# A nanobody against an ADF-H domain, one step at a time

Target, an ADF-H domain-containing protein from Naegleria: MSNIEEALKKLFSHKDDTKSVVFEWDHKNKVAIITHEGVNGLDDVRAHLDASKVMLALFAVKSIDKDDSVETQRTYYVQLPFVGVNVKPLLRRDLNSLRNAITNAVKSGLNVHVTMEITSVEDIKVDELEKRLLNACGSHKPKGFQW
Starting nanobody, numbered sequentially along the chain: QVQLVESGGGLVQAGGSLRLSCAASGNIYNILTMGWYRQTPGSQRELVATIGGPGSPDAGNTNYVDSVKGRFTISGDNAKNTVYLQMSSLKPEDTAVYYCNLTTFDPPLGAYDEYWGQGTQVTVSS

A model of the two together, with the target as the first chain:
Amino acid sequence: MSNIEEALKKLFSHKDDTKSVVFEWDHKNKVAIITHEGVNGLDDVRAHLDASKVMLALFAVKSIDKDDSVETQRTYYVQLPFVGVNVKPLLRRDLNSLRNAITNAVKSGLNVHVTMEITSVEDIKVDELEKRLLNACGSHKPKGFQW
Amino acid sequence: QVQLVESGGGLVQAGGSLRLSCAASGNIYNILTMGWYRQTPGSQRELVATIGGPGSPDAGNTNYVDSVKGRFTISGDNAKNTVYLQMSSLKPEDTAVYYCNLTTFDPPLGAYDEYWGQGTQVTVSS
């Protein structure tokens, strides 16, 4: 099992504390490499995006819904393809290579619920992510998300 | 909508026994884990016992916190979506609110759900 496959397995596991994984593309060697694995979800992603790199961040976020008799928590997965503003134009296509490498490493049925392409950390707006997550929920609309 | 109905708590003397039940109903699929947690005022919920659900590779496997081993037994009735906690040789330290917990996987959405009941009070007098 590759280190990429192992990191993704941890992220998508309900038993593991891993809540974020950040990848970058190594253009010279034509491989994806792990930049970060962490337990802080979006906060880890914000801290590890580099404007000079082509990157892909994945993280978990929980919705919380409290009814009279039960509290429900649901884990969603967000994917942020990232092309930093200082990346040379010819290298921007590396994002496709990175996305394919990560997609091919995940063969099982776990889904990414939201994908949002970004070019800077400032593009990560929680209210926009919540709108997209709510659209992905279908008829099950949680009252809020835990960021 | 999933519902969890906890029962079986109450007041009991030290050395006594209680059996907690948690019945799950509603649109439930792929139960991965069922369990009991407990909480005293001012503390975080702590694990008491878990049992692997029928949707898990760990189906039927149990896990206990050390302080209850040999005294508590968790079991499940998958036909009724019910989990039980048989508590024996109860001690005043076991006094807490006991919460039922259920973890499921929703294949259409591809997401994990955790459900928590409202809790049932167990009070062990010395």

The target site is mostly strand residues K62 and V70 to T75, flanked by the loop residues H14, K15, D67 to S69, N111 and H113, and by F12, A136 and C137 from helices. Two features stand out: positive charge at K15, K62 and R74, and exposed strand edges that can pair with a binder's backbone.

The starting nanobody meets this site mainly through CDR3. Its D106 and D113 form salt bridges with target R74, and its E114 does so with K62. In CDR2, D58 pairs with K15. Y112, E114 and W116 pair backbone to backbone with T75, Q73 and E71.

Structures and outcomes here are all computed; nobody has measured this binding. Each step is compared with the baseline, the best design so far.

## L to Y at position 109, G to H at position 110

Q: Both residues sit in CDR3, near target H113. What do the two substitutions do together?

A: The modelled interface improves, and both are carried forward. L109 packs on R74, Y76 and C137; Y109 packs on G138 instead. H110 adds packing on N111, which G110 lacks. Both positions keep their backbone hydrogen bonds to H113. A likely factor is that H110 brings a side chain where glycine has none, though the pair is not separated.

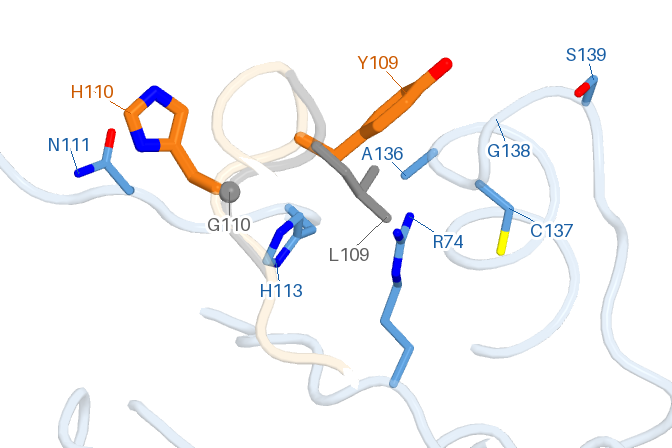
L to Y at position 109 and G to H at position 110, old side chains gray, new ones orange and target residues blue, including R74, N111, H113 and C137. In every panel, a dashed line is a polar contact in that particular model; the description keeps to bonds found in a majority of the models.

## L to T at position 32, D to T at position 58, A to L at position 111

Q: One substitution falls in each CDR. How does the new baseline respond?

A: The modelled interface deteriorates, and the baseline stands. L111 reaches more of the target, adding Y76, H113 and C137 to R74. But T32 loses L32's packing on H14, T58 loses the salt bridge with K15, and unchanged D106 loses its contacts with R74. The lost charge pairs probably outweigh the added packing.

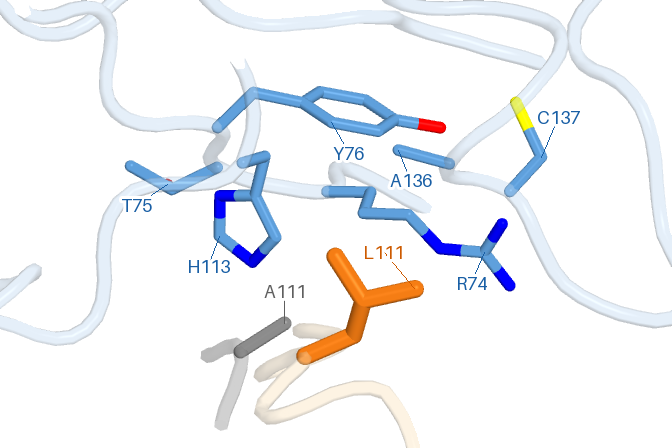
A to L at position 111, near target R74, Y76, H113 and C137.

## D to Q at position 113, Y to A at position 115

Q: These CDR3 residues face the strand around R74 and T72. What follows from changing both?

A: The modelled interface deteriorates sharply, so neither is kept. Q113 still hydrogen-bonds to R74 but, being neutral, cannot form D113's salt bridge. A115 keeps T72 and loses V70. Y109 gains packing on R74 and H140, which does not rescue the design. Lost charge and lost side-chain bulk are both plausible causes.

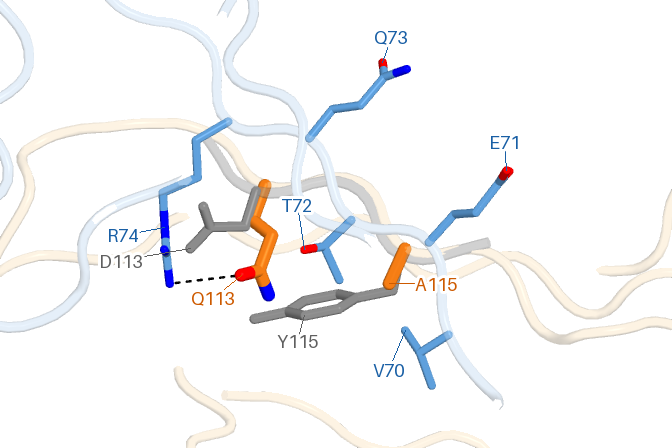
D to Q at position 113 and Y to A at position 115, with target V70, T72 and R74 among the residues drawn.

## Y to N at position 29, Y to A at position 112, D to E at position 113, E to N at position 114

Q: One CDR1 residue and three neighbors in CDR3 change at once. What becomes of the interface?

A: It deteriorates sharply in the model, and the baseline is unchanged. No reliable placement emerges, so new contacts cannot be read. At stake are Y112's packing on H14, D113's salt bridge with R74 and E114's with K62. E113 keeps the negative charge, but N114 does not, and A112 is far smaller than tyrosine; any of these may contribute.

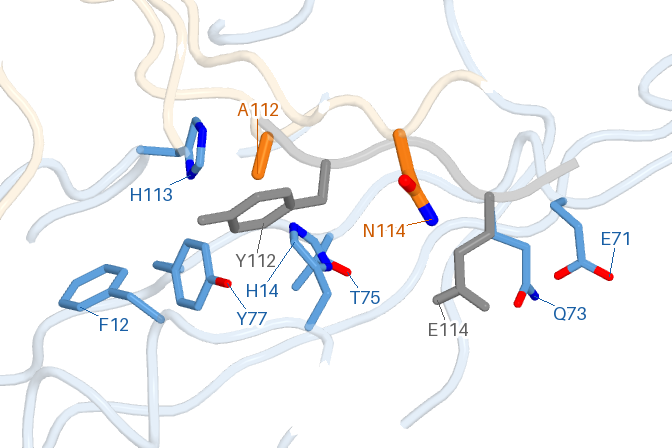
Y to A at position 112 and E to N at position 114, near target F12, H14, Q73 and T75.

## L to I at position 32, A to R at position 111

Q: L32 packs on target H14 and A111 on R74. What do these replacements do?

A: The modelled interface deteriorates, and the baseline stays. R111 packs on R74 and Y76 but sets one positive charge near another. D106 loses its packing and salt bridge with R74, while I32 no longer holds H14. Repulsion between the two arginines is a reasonable inference.

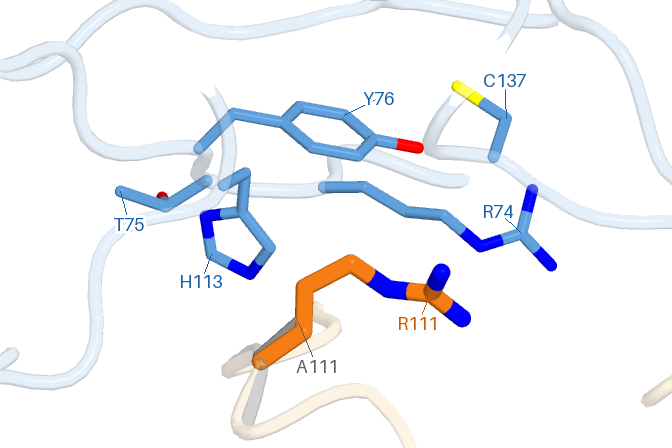
A to R at position 111, near target R74, Y76, H113 and C137.

## Y to F at position 29, D to Y at position 113, E to D at position 114

Q: Position 29, in CDR1, has no steady target contact; 113 and 114 carry salt bridges. How does this trio fare?

A: The modelled interface deteriorates sharply, and nothing is adopted. The binder has no dependable pose. Y113 cannot supply the charge that D113 offers R74. D114 remains acidic but is shorter than E114, which pairs with K62. Losing the charge at 113 is a likely contributor.

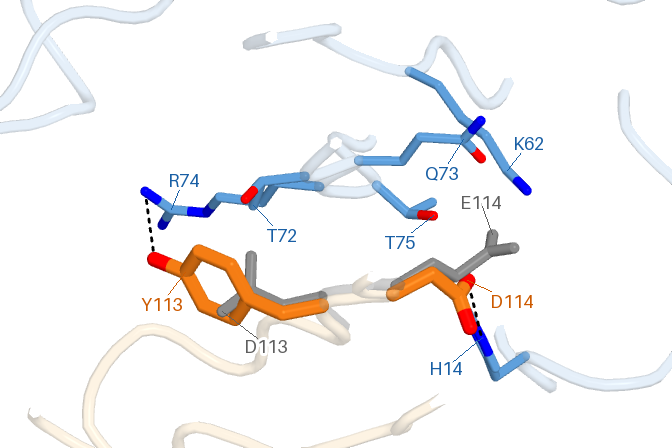
D to Y at position 113 and E to D at position 114, near target K62, Q73 and R74.

## D to Q at position 58, H to T at position 110, A to W at position 111, E to T at position 114

Q: This step spans CDR2 and CDR3. Does the baseline change?

A: It does not: the modelled interface deteriorates sharply, without a trustworthy pose. Q58 and T114 are neutral where D58 and E114 pair with K15 and K62. W111 is also much bulkier than the alanine packed on R74. Removing two charges is probably costly, but the blame cannot be divided.

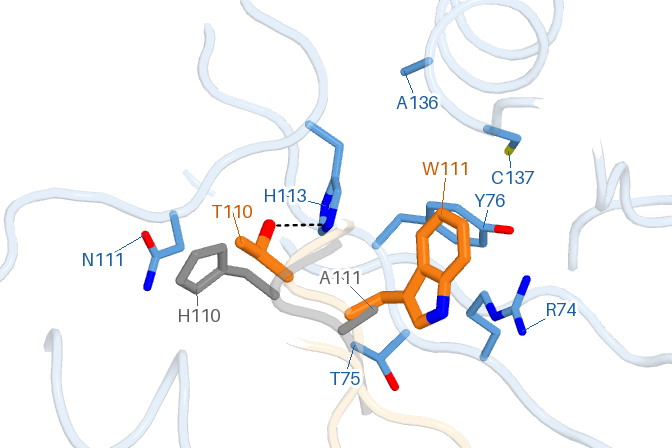
H to T at position 110 and A to W at position 111, with target R74, Y76, N111 and H113 among the residues drawn.

## Y to H at position 29, T to L at position 103, Y to M at position 109, Y to M at position 115

Q: One CDR1 and three CDR3 residues change. What is the result?

A: The modelled interface improves, and all four become part of the baseline. L103 still packs on H14, and M115 still packs on V70 and T72. M109 keeps the backbone bond to H113 and trades G138 for C137. D113 gains packing on T72, while L32 loses its steady hold on H14. H29 makes no steady contact. Extra nonpolar surface at 103 may help, but no single substitution earns the credit.

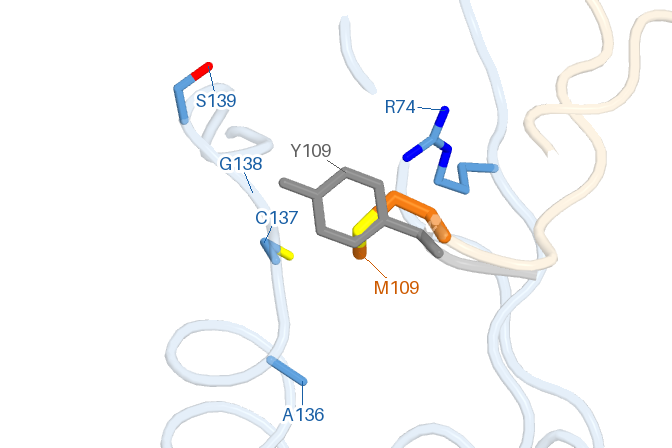
Y to M at position 109, near target R74, C137 and G138.

## L to S at position 32, L to D at position 103, H to L at position 110, E to L at position 114

Q: Polar residues replace leucines at 32 and 103, and leucines arrive at 110 and 114. What happens?

A: The modelled interface deteriorates sharply, and the baseline holds. The pose is too uncertain to interpret. D103 replaces a nonpolar side chain that packs on H14, and L114 cannot make E114's salt bridge with K62. That lost charge pair is a plausible part of the damage.

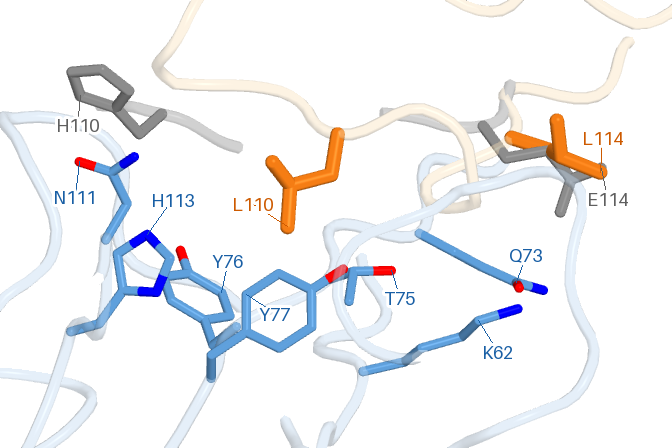
H to L at position 110 and E to L at position 114, laid onto the earlier design's pose, with target K62, Q73, N111 and H113 among the residues drawn.

## D to S at position 106, Y to L at position 112, D to L at position 113, M to I at position 115

Q: All four lie in CDR3, two of them at the aspartates facing R74. How does the design respond?

A: With a sharp deterioration of the modelled interface; none is retained. No firm pose is found. S106 and L113 together remove both negative charges paired with R74, the likeliest problem. L112 also gives up the aromatic ring that packs on H14.

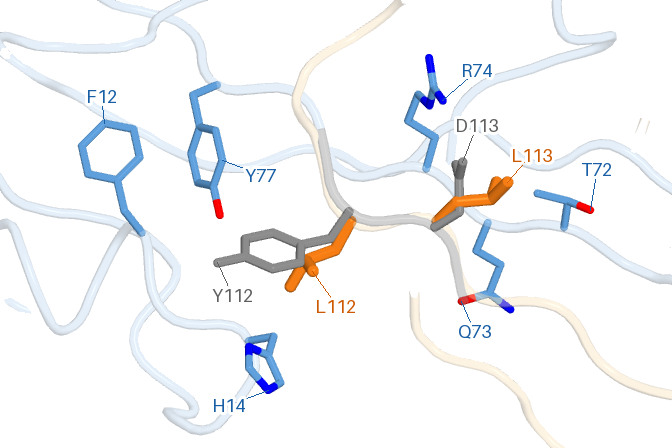
Y to L at position 112 and D to L at position 113, laid onto the earlier design's pose, near target H14, T72 and R74.

## D to F at position 58, D to N at position 106, Y to K at position 112, E to L at position 114

Q: Three acidic residues and one tyrosine are replaced. What is the outcome?

A: The modelled interface deteriorates sharply, leaving the baseline as it was. The placement is unreliable. D58, D106 and E114 pair with K15, R74 and K62, and none of their replacements is charged. K112 adds positive charge to a site already rich in it, so poor electrostatics are a sensible inference.

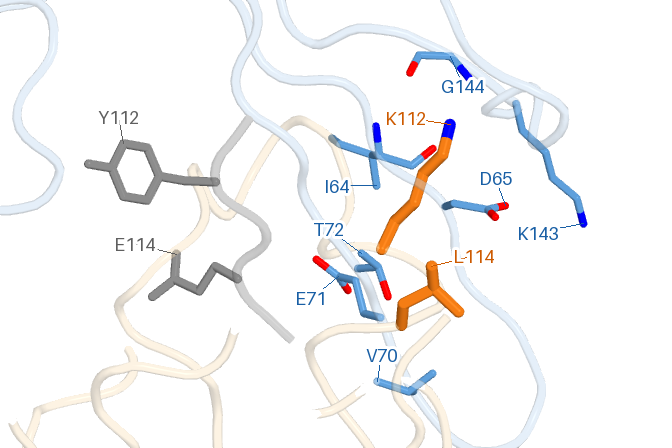
Y to K at position 112 and E to L at position 114, laid onto the earlier design's pose, with target V70, E71 and T72 among the residues drawn.

## D to T at position 58, D to E at position 106, Y to W at position 112, D to H at position 113

Q: Here 106 stays acidic and 112 stays aromatic, while 58 and 113 lose their acids. Is that enough?

A: No; the modelled interface deteriorates sharply, and no substitution is kept. The pose is not dependable. T58 cannot make the salt bridge with K15, nor H113 of the binder the one D113 makes with R74. Those losses may matter most, though the larger W112 could also fit poorly.

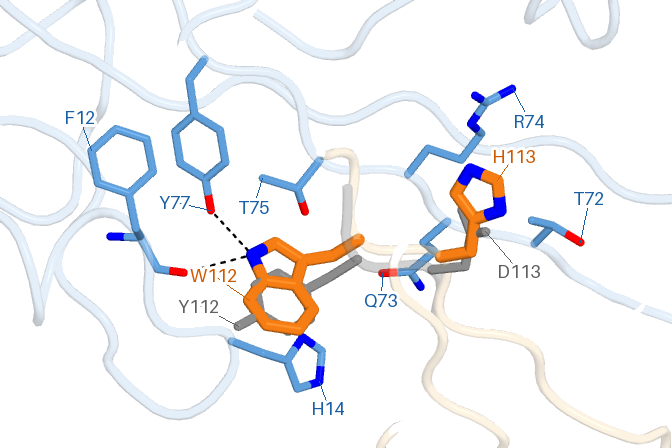
Y to W at position 112 and D to H at position 113, near target H14, T72, R74 and T75.

## M to S at position 109, Y to T at position 112, D to T at position 113

Q: Three CDR3 residues become small and polar. What does the model show?

A: The interface deteriorates sharply, and the baseline stays. Here the contacts can be read. S109 and T112 keep their backbone bonds to H113 and T75, but lose the packing on C137 and H14. T113 hydrogen-bonds to R74 without a salt bridge. D106 gains a hydrogen bond to H140, yet that does not compensate. Backbone pairing alone seems insufficient.

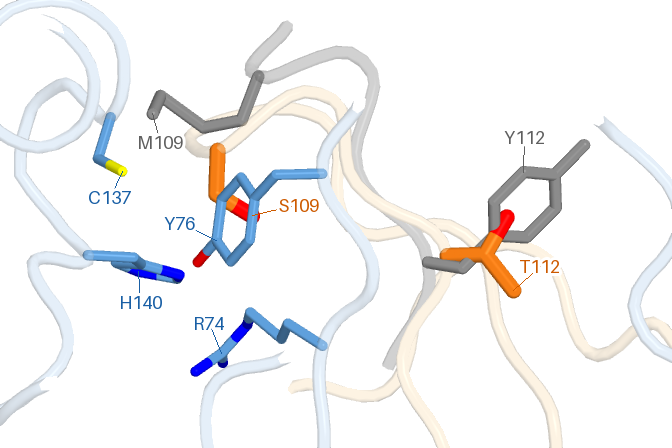
M to S at position 109 and Y to T at position 112, with the old binder laid onto the new pose, near target R74, Y76, C137 and H140.

## D to N at position 58, L to I at position 103, D to R at position 106, H to L at position 110

Q: The substitutions range from mild, at 103, to a charge reversal at 106. What do they do?

A: The modelled interface deteriorates sharply, and all four are dropped. No convincing pose remains. R106 places positive charge where D106 pairs with R74, and N58 cannot form a salt bridge with K15. Repulsion at R74 is a likely contributor.

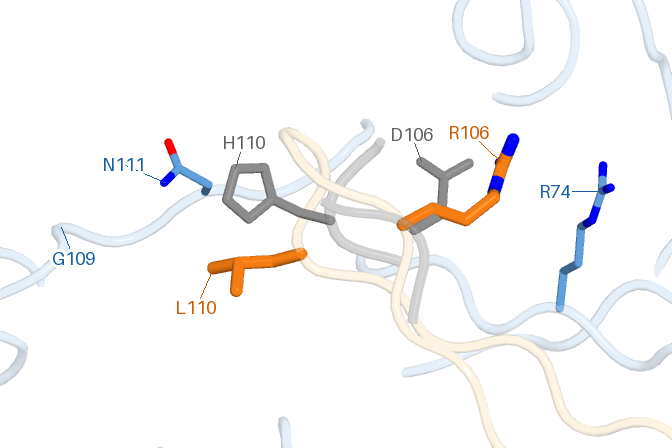
D to R at position 106 and H to L at position 110, near target R74, G109 and N111.

## M to T at position 109, H to V at position 110, Y to D at position 112, M to L at position 115

Q: None of these CDR3 residues forms a salt bridge. How does changing them turn out?

A: The modelled interface deteriorates sharply, and the baseline is untouched. The pose cannot be trusted. Y112 packs on H14, and D112 swaps its aromatic ring for a small charged group, a plausible weakness. The other three may also contribute.

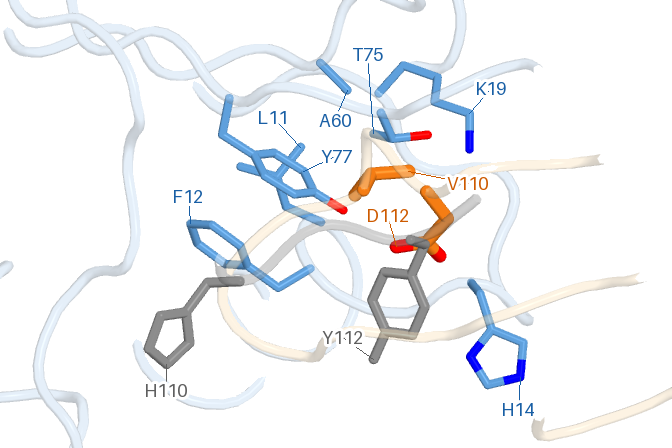
H to V at position 110 and Y to D at position 112, laid onto the earlier design's pose, with target F12, H14 and T75 among the residues drawn.

## D to G at position 106, D to G at position 113

Q: Only the two aspartates facing R74 change. What happens to the interface?

A: It deteriorates sharply in the model, so both aspartates stay. No secure pose survives. Glycine offers neither charge nor side chain, so both salt bridges with R74 become impossible. This is the cleanest hint that the acidic pair matters, though it does not rank the two.

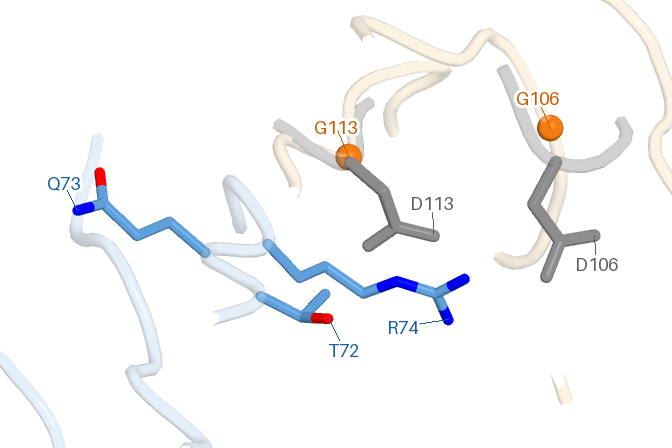
D to G at positions 106 and 113, laid onto the earlier design's pose, near target T72, Q73 and R74.

## D to N at position 106, M to L at position 109, H to N at position 110

Q: Asparagine replaces D106 and H110, and M109 becomes leucine. What changes?

A: The modelled interface deteriorates, and the baseline remains. N110 keeps H110's contacts with N111 and H113. L109 keeps C137 and H113 and adds R74. N106, however, has only a marginal contact with R74. The missing charge at 106 is the most visible loss and probably contributes.

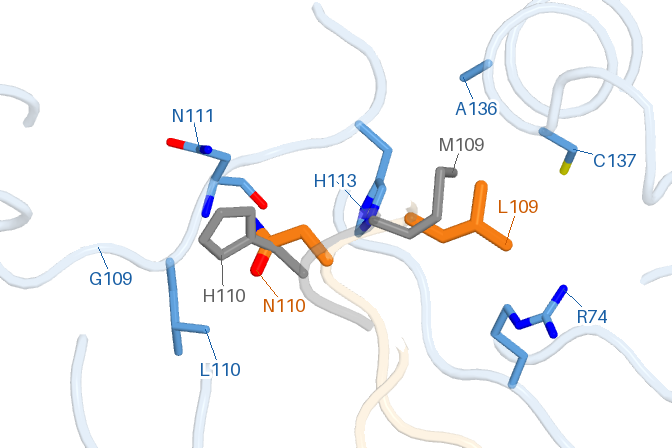
M to L at position 109 and H to N at position 110, near target R74, N111, H113 and C137.

## I to L at position 28, G to S at position 53, F to Y at position 105

Q: These residues, one in each CDR, make no steady target contact. Can they matter?

A: The modelled interface improves, and all three are carried forward. None gains a steady contact of its own. Instead H29, already in the baseline, gains a hydrogen bond to R74. An indirect effect is possible, but the contacts do not show which substitution is responsible.

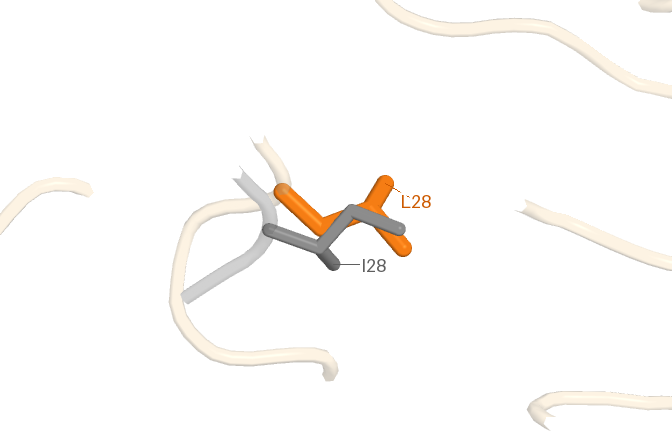
I to L at position 28, where no target residue is close enough to be drawn.

## The final design

The last baseline is the overall best, with a modelled interface far better than the starting one.

Final sequence: QVQLVESGGGLVQAGGSLRLSCAASGNLHNILTMGWYRQTPGSQRELVATIGSPGSPDAGNTNYVDSVKGRFTISGDNAKNTVYLQMSSLKPEDTAVYYCNLLTYDPPMHAYDEMWGQGTQVTVSS

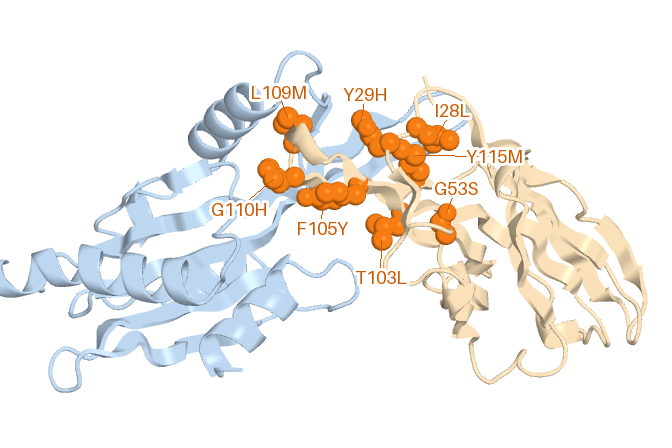
The whole final complex, target pale blue and binder pale orange, with side chains that differ from the start shown as orange spheres.

## What this target wants from a binder

Q: Which positions carry the interface, and what do they need?

A: The predictions favor acidic side chains opposite the target's positive charges: D106 and D113 for R74, E114 for K62 and D58 for K15. Every design that replaces one of them fares worse, including some that keep the charge, but always alongside other changes. Y112 is best left as tyrosine, packed on H14; no replacement tried there succeeds, even tryptophan.

Nonpolar side chains suit 103, 109 and 115, where L, M and M sit in the best design. Similar residues at these positions appear only in losing combinations, so their own effect is unknown. H110 fits beside N111, and small A111 beside R74.

Q: What should be avoided?

A: The predictions advise against positive charge near R74, neutral residues in place of the acids, and large side chains at 111. Backbone pairing with the strand is worth preserving, but does not appear to be enough by itself.